Engineer: The target is acyl-CoA-binding protein from a Flavobacteriaceae bacterium.

Target sequence: MYITEVDLNRDFTSAVHFVNSYKEPIQPDILLRLYAYYRVASQNTSHSKKSEEPIIKAFKFNAILQVLHMDSAEAKKNYVELVREEFDFNKS

Starting minibinder: SEEILKELLENIKIIKEEIEKVKKTNKELGEIAWKIFKENIGNLEIVKKAFEGKSEKGKQKILKVIQILKLILLKNNPELIEKLRQ

All structures and binding effects here are computed predictions, with no experimental measurement behind them.

In the first round, does L74F improve on the starting binder?

Analyst: No, it's predicted to be on par. Leucine in helix 4 rests against target P28 and F59. Phenylalanine keeps both and reaches I56, so this nonpolar patch seems to accept a ring without rewarding it. We keep leucine.

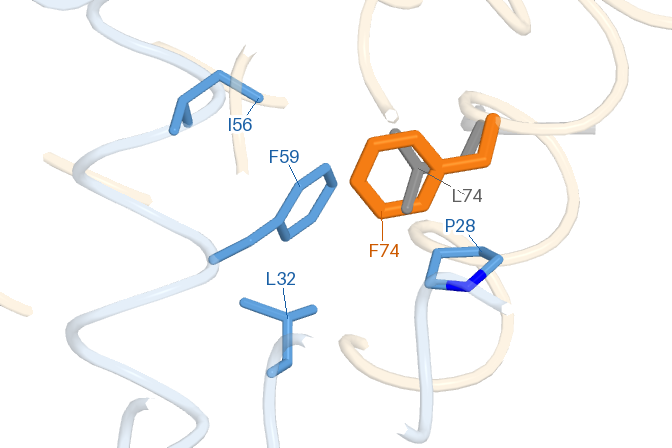
L74F near target P28, L32, I56 and F59, with the old side chain gray, the new one orange and target residues blue. In every panel, a dashed line is a polar contact in that particular model; a bond that most other predictions lack is treated as absent in the text.

Engineer: Is binding lower or higher after I14W?

Analyst: Lower, in the model. Isoleucine in helix 1 fits against target P54 and I55. Tryptophan may be too bulky there, but it has no reliable placement to confirm that.

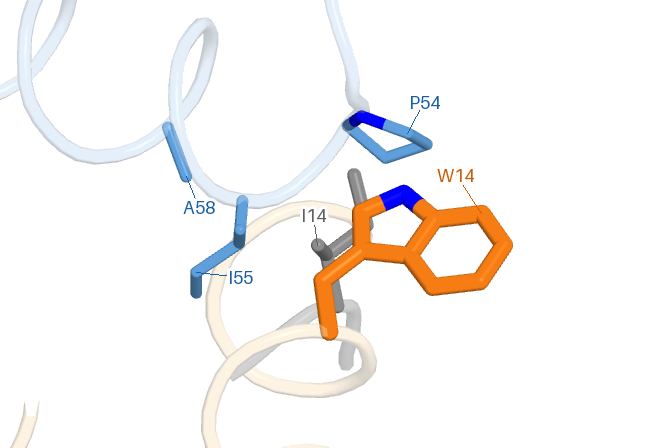
I14W beside target P54, I55 and A58.

Engineer: Identify the impact of L84R on binding strength.

Analyst: Predicted strength falls sharply. Leucine in helix 5 nestles among target P28, L32 and I56. Arginine's position is uncertain, but a charge would plausibly suit those greasy neighbors poorly.

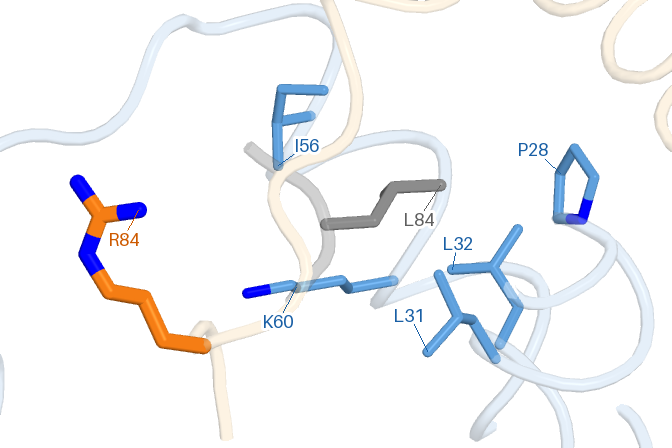
L84R, with the variant overlaid on the earlier pose, near target P28, L31, L32, I56 and K60.

Engineer: Can you tell me whether N11G+R85Y damages the interface?

Analyst: Yes, predicted binding suffers. Glycine in helix 1 nearly loses asparagine's contact with target A58, and may loosen the helix. In helix 5, tyrosine trades arginine's hydrogen bonds to the target backbone at V19, Y22 and E24 for one at I26. Either substitution could be responsible.

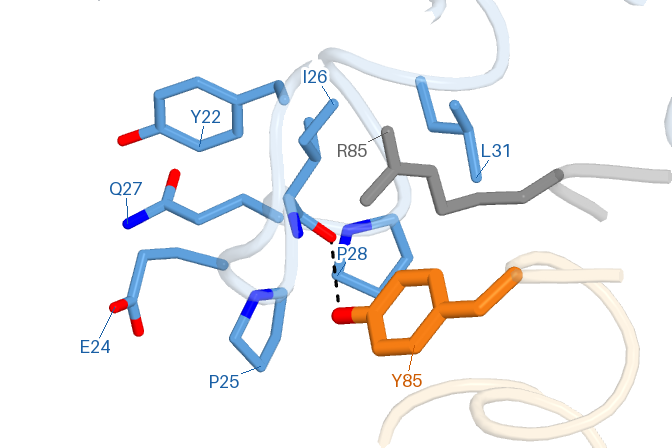
R85Y with target Y22, E24, P25, I26 and L31.

Engineer: Is Q67D predicted to bind more strongly?

Analyst: Yes, it appears to, and it becomes the current lead. Glutamine in helix 4 only grazes target D29, N62 and Q66. The shorter aspartate hydrogen-bonds to N62 and Q66, probably because its carboxylate is well placed to accept from their amides. Binder L63 also gains a backbone hydrogen bond with N62.

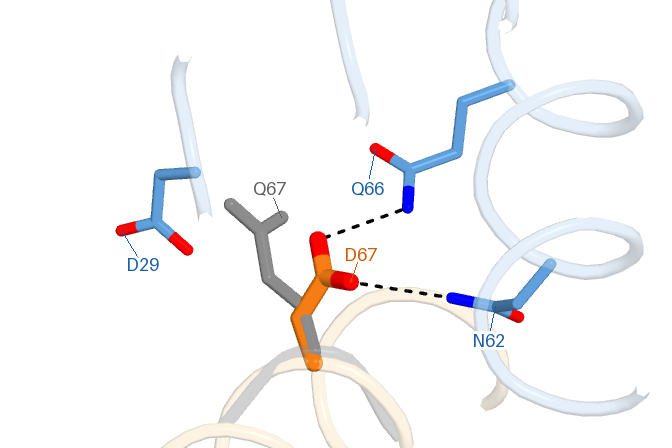
Q67D beside target D29, N62 and Q66.

Engineer: Is L84K an improvement over the current lead?

Analyst: No, it's a predicted step backward. Leucine here touches target P28, L32, I56 and F59, while lysine holds no lasting contact. Binder L63 and D67 also lose their hydrogen bonds with target N62. As with arginine, a charge seems unwelcome.

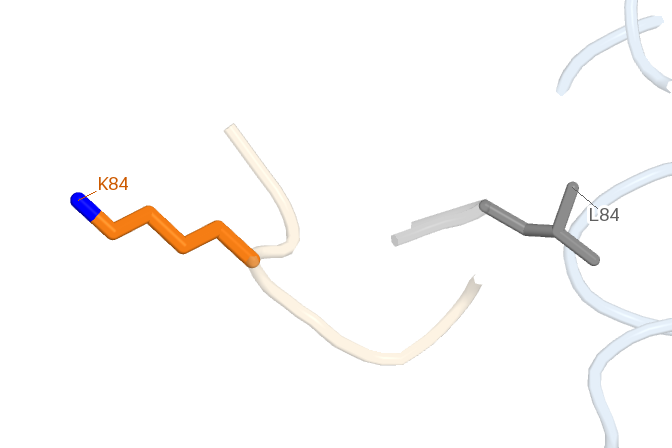
L84K, with the old binder overlaid on the new pose and no target residue near enough to draw.

Engineer: Does L73F leave binding lower or higher?

Analyst: Neither; the prediction is essentially the same. The ring in helix 4 keeps leucine's contact with target F59 and adds I55. However, binder L74 loses F59, and binder L80 loses I55 and I56, so the gains and losses may cancel. Leucine stays.

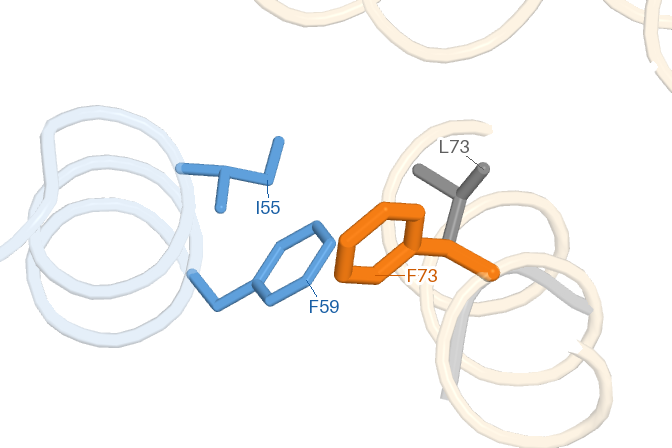
L73F next to target I55 and F59.

Engineer: What impact does L74I+R85I have?

Analyst: Modelled binding strength decreases. Isoleucine at 74 retains target P28 and F59. At 85 it cannot make arginine's hydrogen bonds and merely brushes target L31. That makes R85I the likelier cause, though the round doesn't separate them.

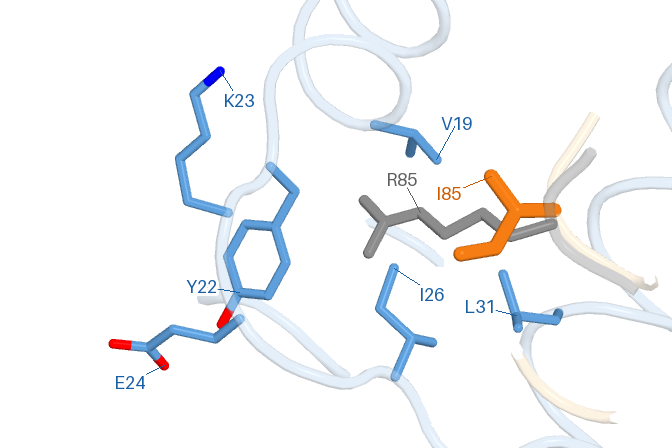
R85I with target V19, Y22, E24, I26 and L31.

Engineer: Would L63Y damage the interface?

Analyst: No, it's predicted to benefit binding, and it joins D67 in the current lead. Like leucine, tyrosine in helix 4 lies against target L65 and Q66 and makes a backbone hydrogen bond with N62. The unchanged partners don't explain the gain, though a broader ring may cover them better.

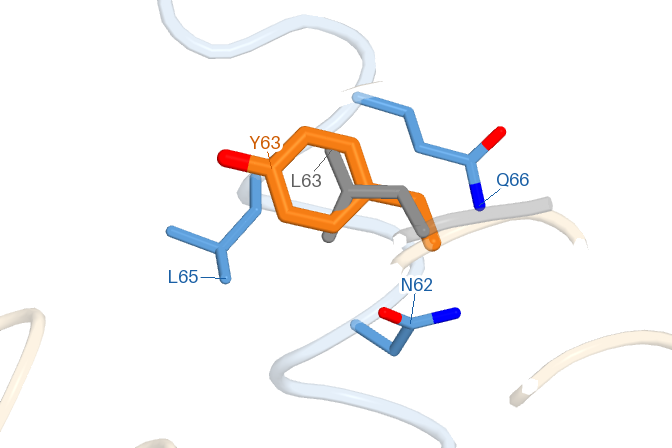
L63Y alongside target N62, L65 and Q66.

Engineer: Is N11Y expected to bind more strongly?

Analyst: No, it appears comparable. Tyrosine extends asparagine's contact with target A58 to K57 and F61. There seems to be room for a ring, but touching more residues earns no clear gain, so asparagine remains.

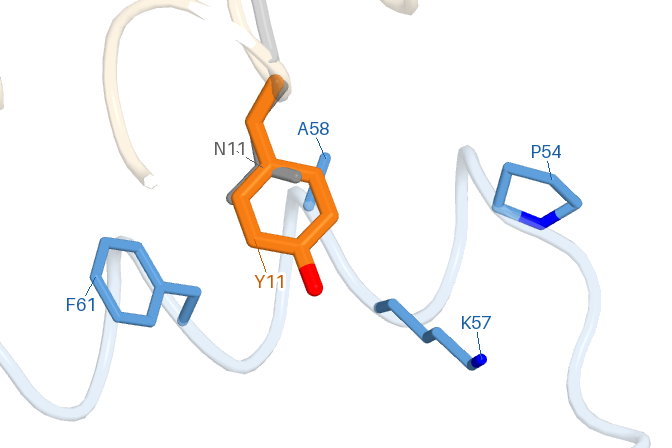
N11Y near target P54, K57, A58 and F61.

Engineer: Does Y63D+L73F improve on the current lead?

Analyst: No, it's a big step backward in the prediction. Aspartate hydrogen-bonds to target N62 but gives up tyrosine's contact with L65, and binder D67 loses its bond to N62. Phenylalanine at 73 hardly reaches target F59. L73F alone was neutral on an earlier lead, which points toward Y63D without settling it.

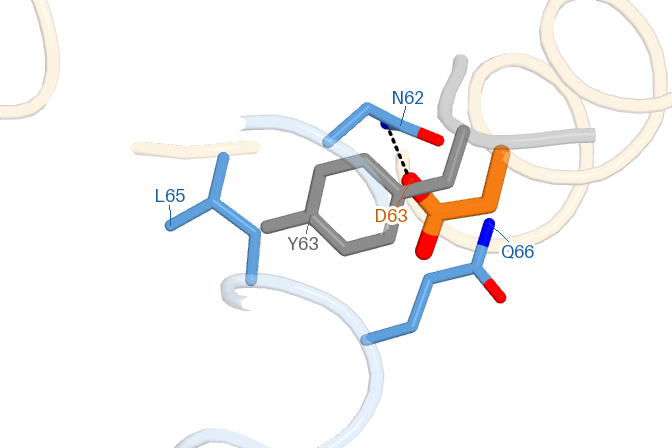
Y63D alongside target N62, L65 and Q66.

Engineer: Is binding lower or higher with Q86E?

Analyst: Neither; computed binding is about the same. Glutamine at the binder's tip has a backbone hydrogen bond with target K49, while glutamate only skims K49 and K60. The new charge probably sits too loosely to matter, and we keep glutamine.

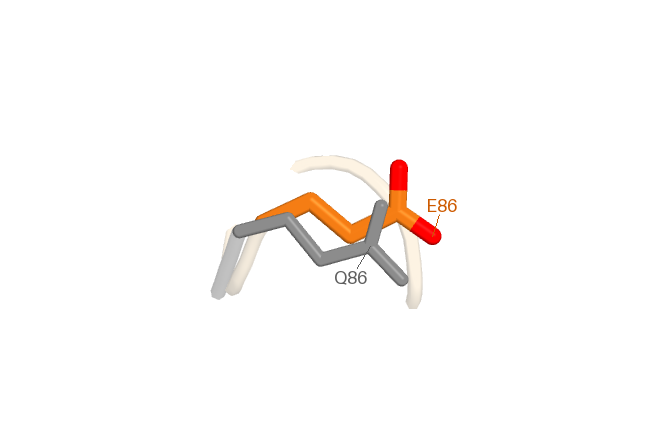
Q86E, with no target residue near enough to draw.

Engineer: Identify the effect of L84Q.

Analyst: Predicted binding strength drops steeply. Glutamine keeps target I56 and meets E52, but loses leucine's P28, L32 and F59. Binder K83 also loses its salt bridge to target E53. Since glutamine is uncharged, the common problem at 84 is probably putting a polar group where a hydrophobic one fits.

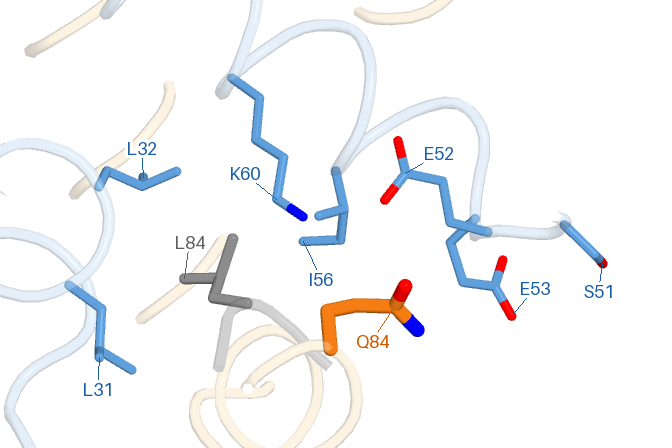
L84Q near target L31, L32, E52, E53 and I56.

Engineer: Can you tell me whether I66Y harms the interface?

Analyst: Yes, predicted binding suffers badly. Isoleucine in helix 4 sits against target N62. Tyrosine keeps that contact and hydrogen-bonds to the backbone of target A58, but binder Y63 loses its backbone bond with N62. The ring may be nudging the helix out of position.

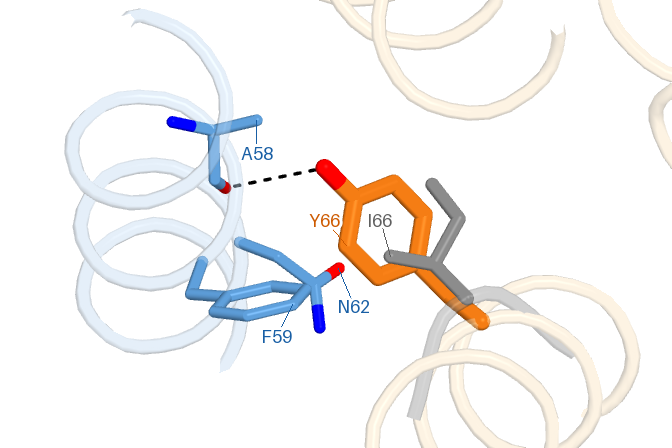
I66Y beside target A58, F59 and N62.

Engineer: Is E7D+D67T predicted to bind more strongly?

Analyst: No, it appears to bind far more weakly. Aspartate in helix 1 keeps glutamate's contact with target F61 and adds H47. Threonine at 67 still bonds to target Q66, but both it and binder Y63 lose their hydrogen bonds with N62, and binder I4 leaves target L65. Disruption around N62 is a plausible cause, but neither substitution is isolated.

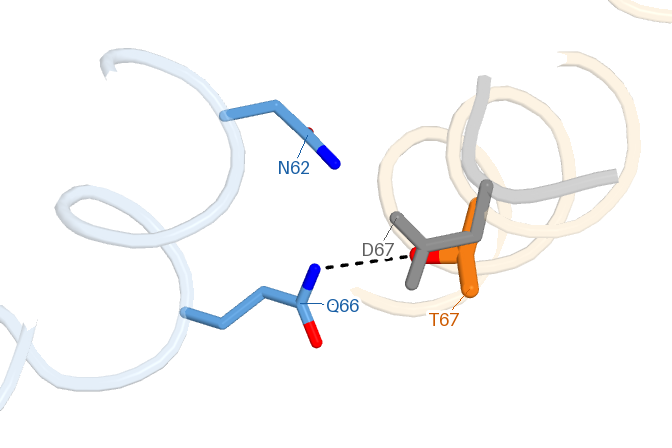
D67T beside target N62 and Q66.

Engineer: Is E18F+K70R an improvement over the current lead?

Analyst: Yes, a predicted improvement, and both are carried forward. Phenylalanine in helix 1 replaces glutamate against target I55, arguably a better match for that hydrophobic residue. Arginine in helix 4 keeps lysine's contacts with target L32 and F59, and touches D29 without the former salt bridge. Binder L73 and L84 lose target F59, and binder L80 loses I55. The contacts don't readily explain the gain, and neither substitution can claim it alone.

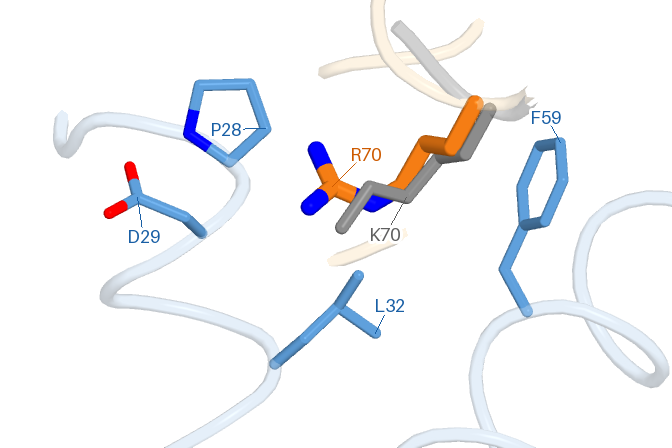
K70R among target P28, D29, L32 and F59.

Engineer: Is binding lower or higher after I15R?

Analyst: Much lower, in the model. Isoleucine in helix 1 makes only slight contact with target I55 and A58. Arginine reaches target F59, while binder D67 loses its hydrogen bond to N62. A long, charged side chain beside that nonpolar surface may disturb the fit.

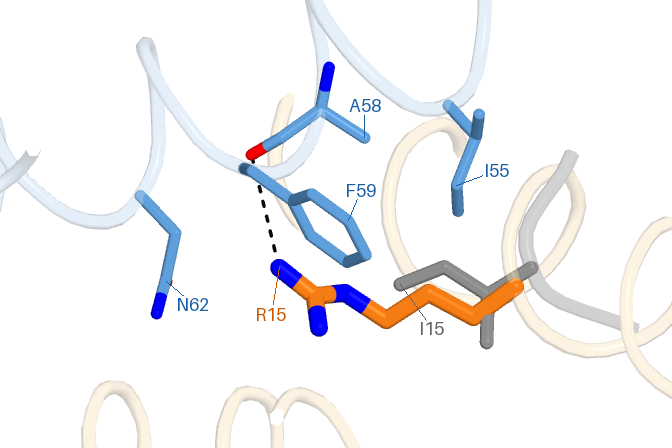
I15R near target I55, A58, F59 and N62.

Engineer: Which design comes out best overall?

Analyst: The one carrying E18F+L63Y+Q67D+K70R. It is predicted to bind far better than the start, with a confidently modelled interface.

Final sequence: SEEILKELLENIKIIKEFIEKVKKTNKELGEIAWKIFKENIGNLEIVKKAFEGKSEKGKQKIYKVIDILRLILLKNNPELIEKLRQ

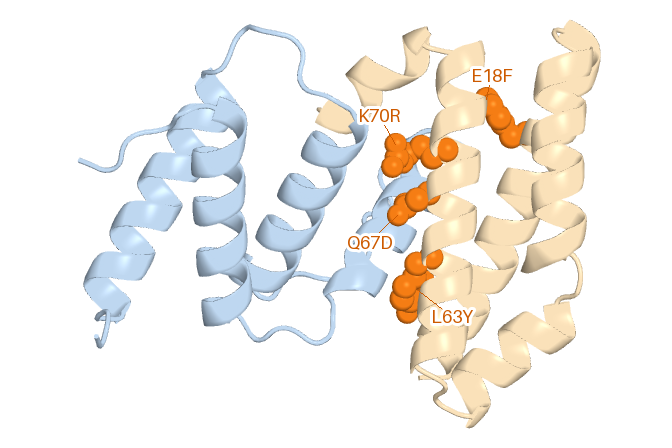
The final complex, with the target pale blue, the binder pale orange and side chains that differ from the start as orange spheres.

Engineer: What does this target want from a binder?

Analyst: The predictions favor hydrophobic cover for target P28, L32, I55 and I56. Binder L84 has the clearest support, since every polar replacement tried lowers predicted binding. Binder I14, L74, L80 and I81 add nonpolar contacts, and F18 and R70 are favored as a pair.

Around target N62, L65 and Q66, the predictions favor tyrosine at binder 63 and aspartate at 67. Several weaker variants lose hydrogen bonds with N62, so those look worth protecting. Binder R85's bonds to the target backbone also seem worth keeping, though that evidence comes only from paired substitutions.

The predictions argue against tryptophan at binder 14, arginine at 15 and tyrosine at 66. Rings at 11, 73 and 74 are tolerated without clear benefit, so extra bulk or contact alone is no reason to expect tighter binding.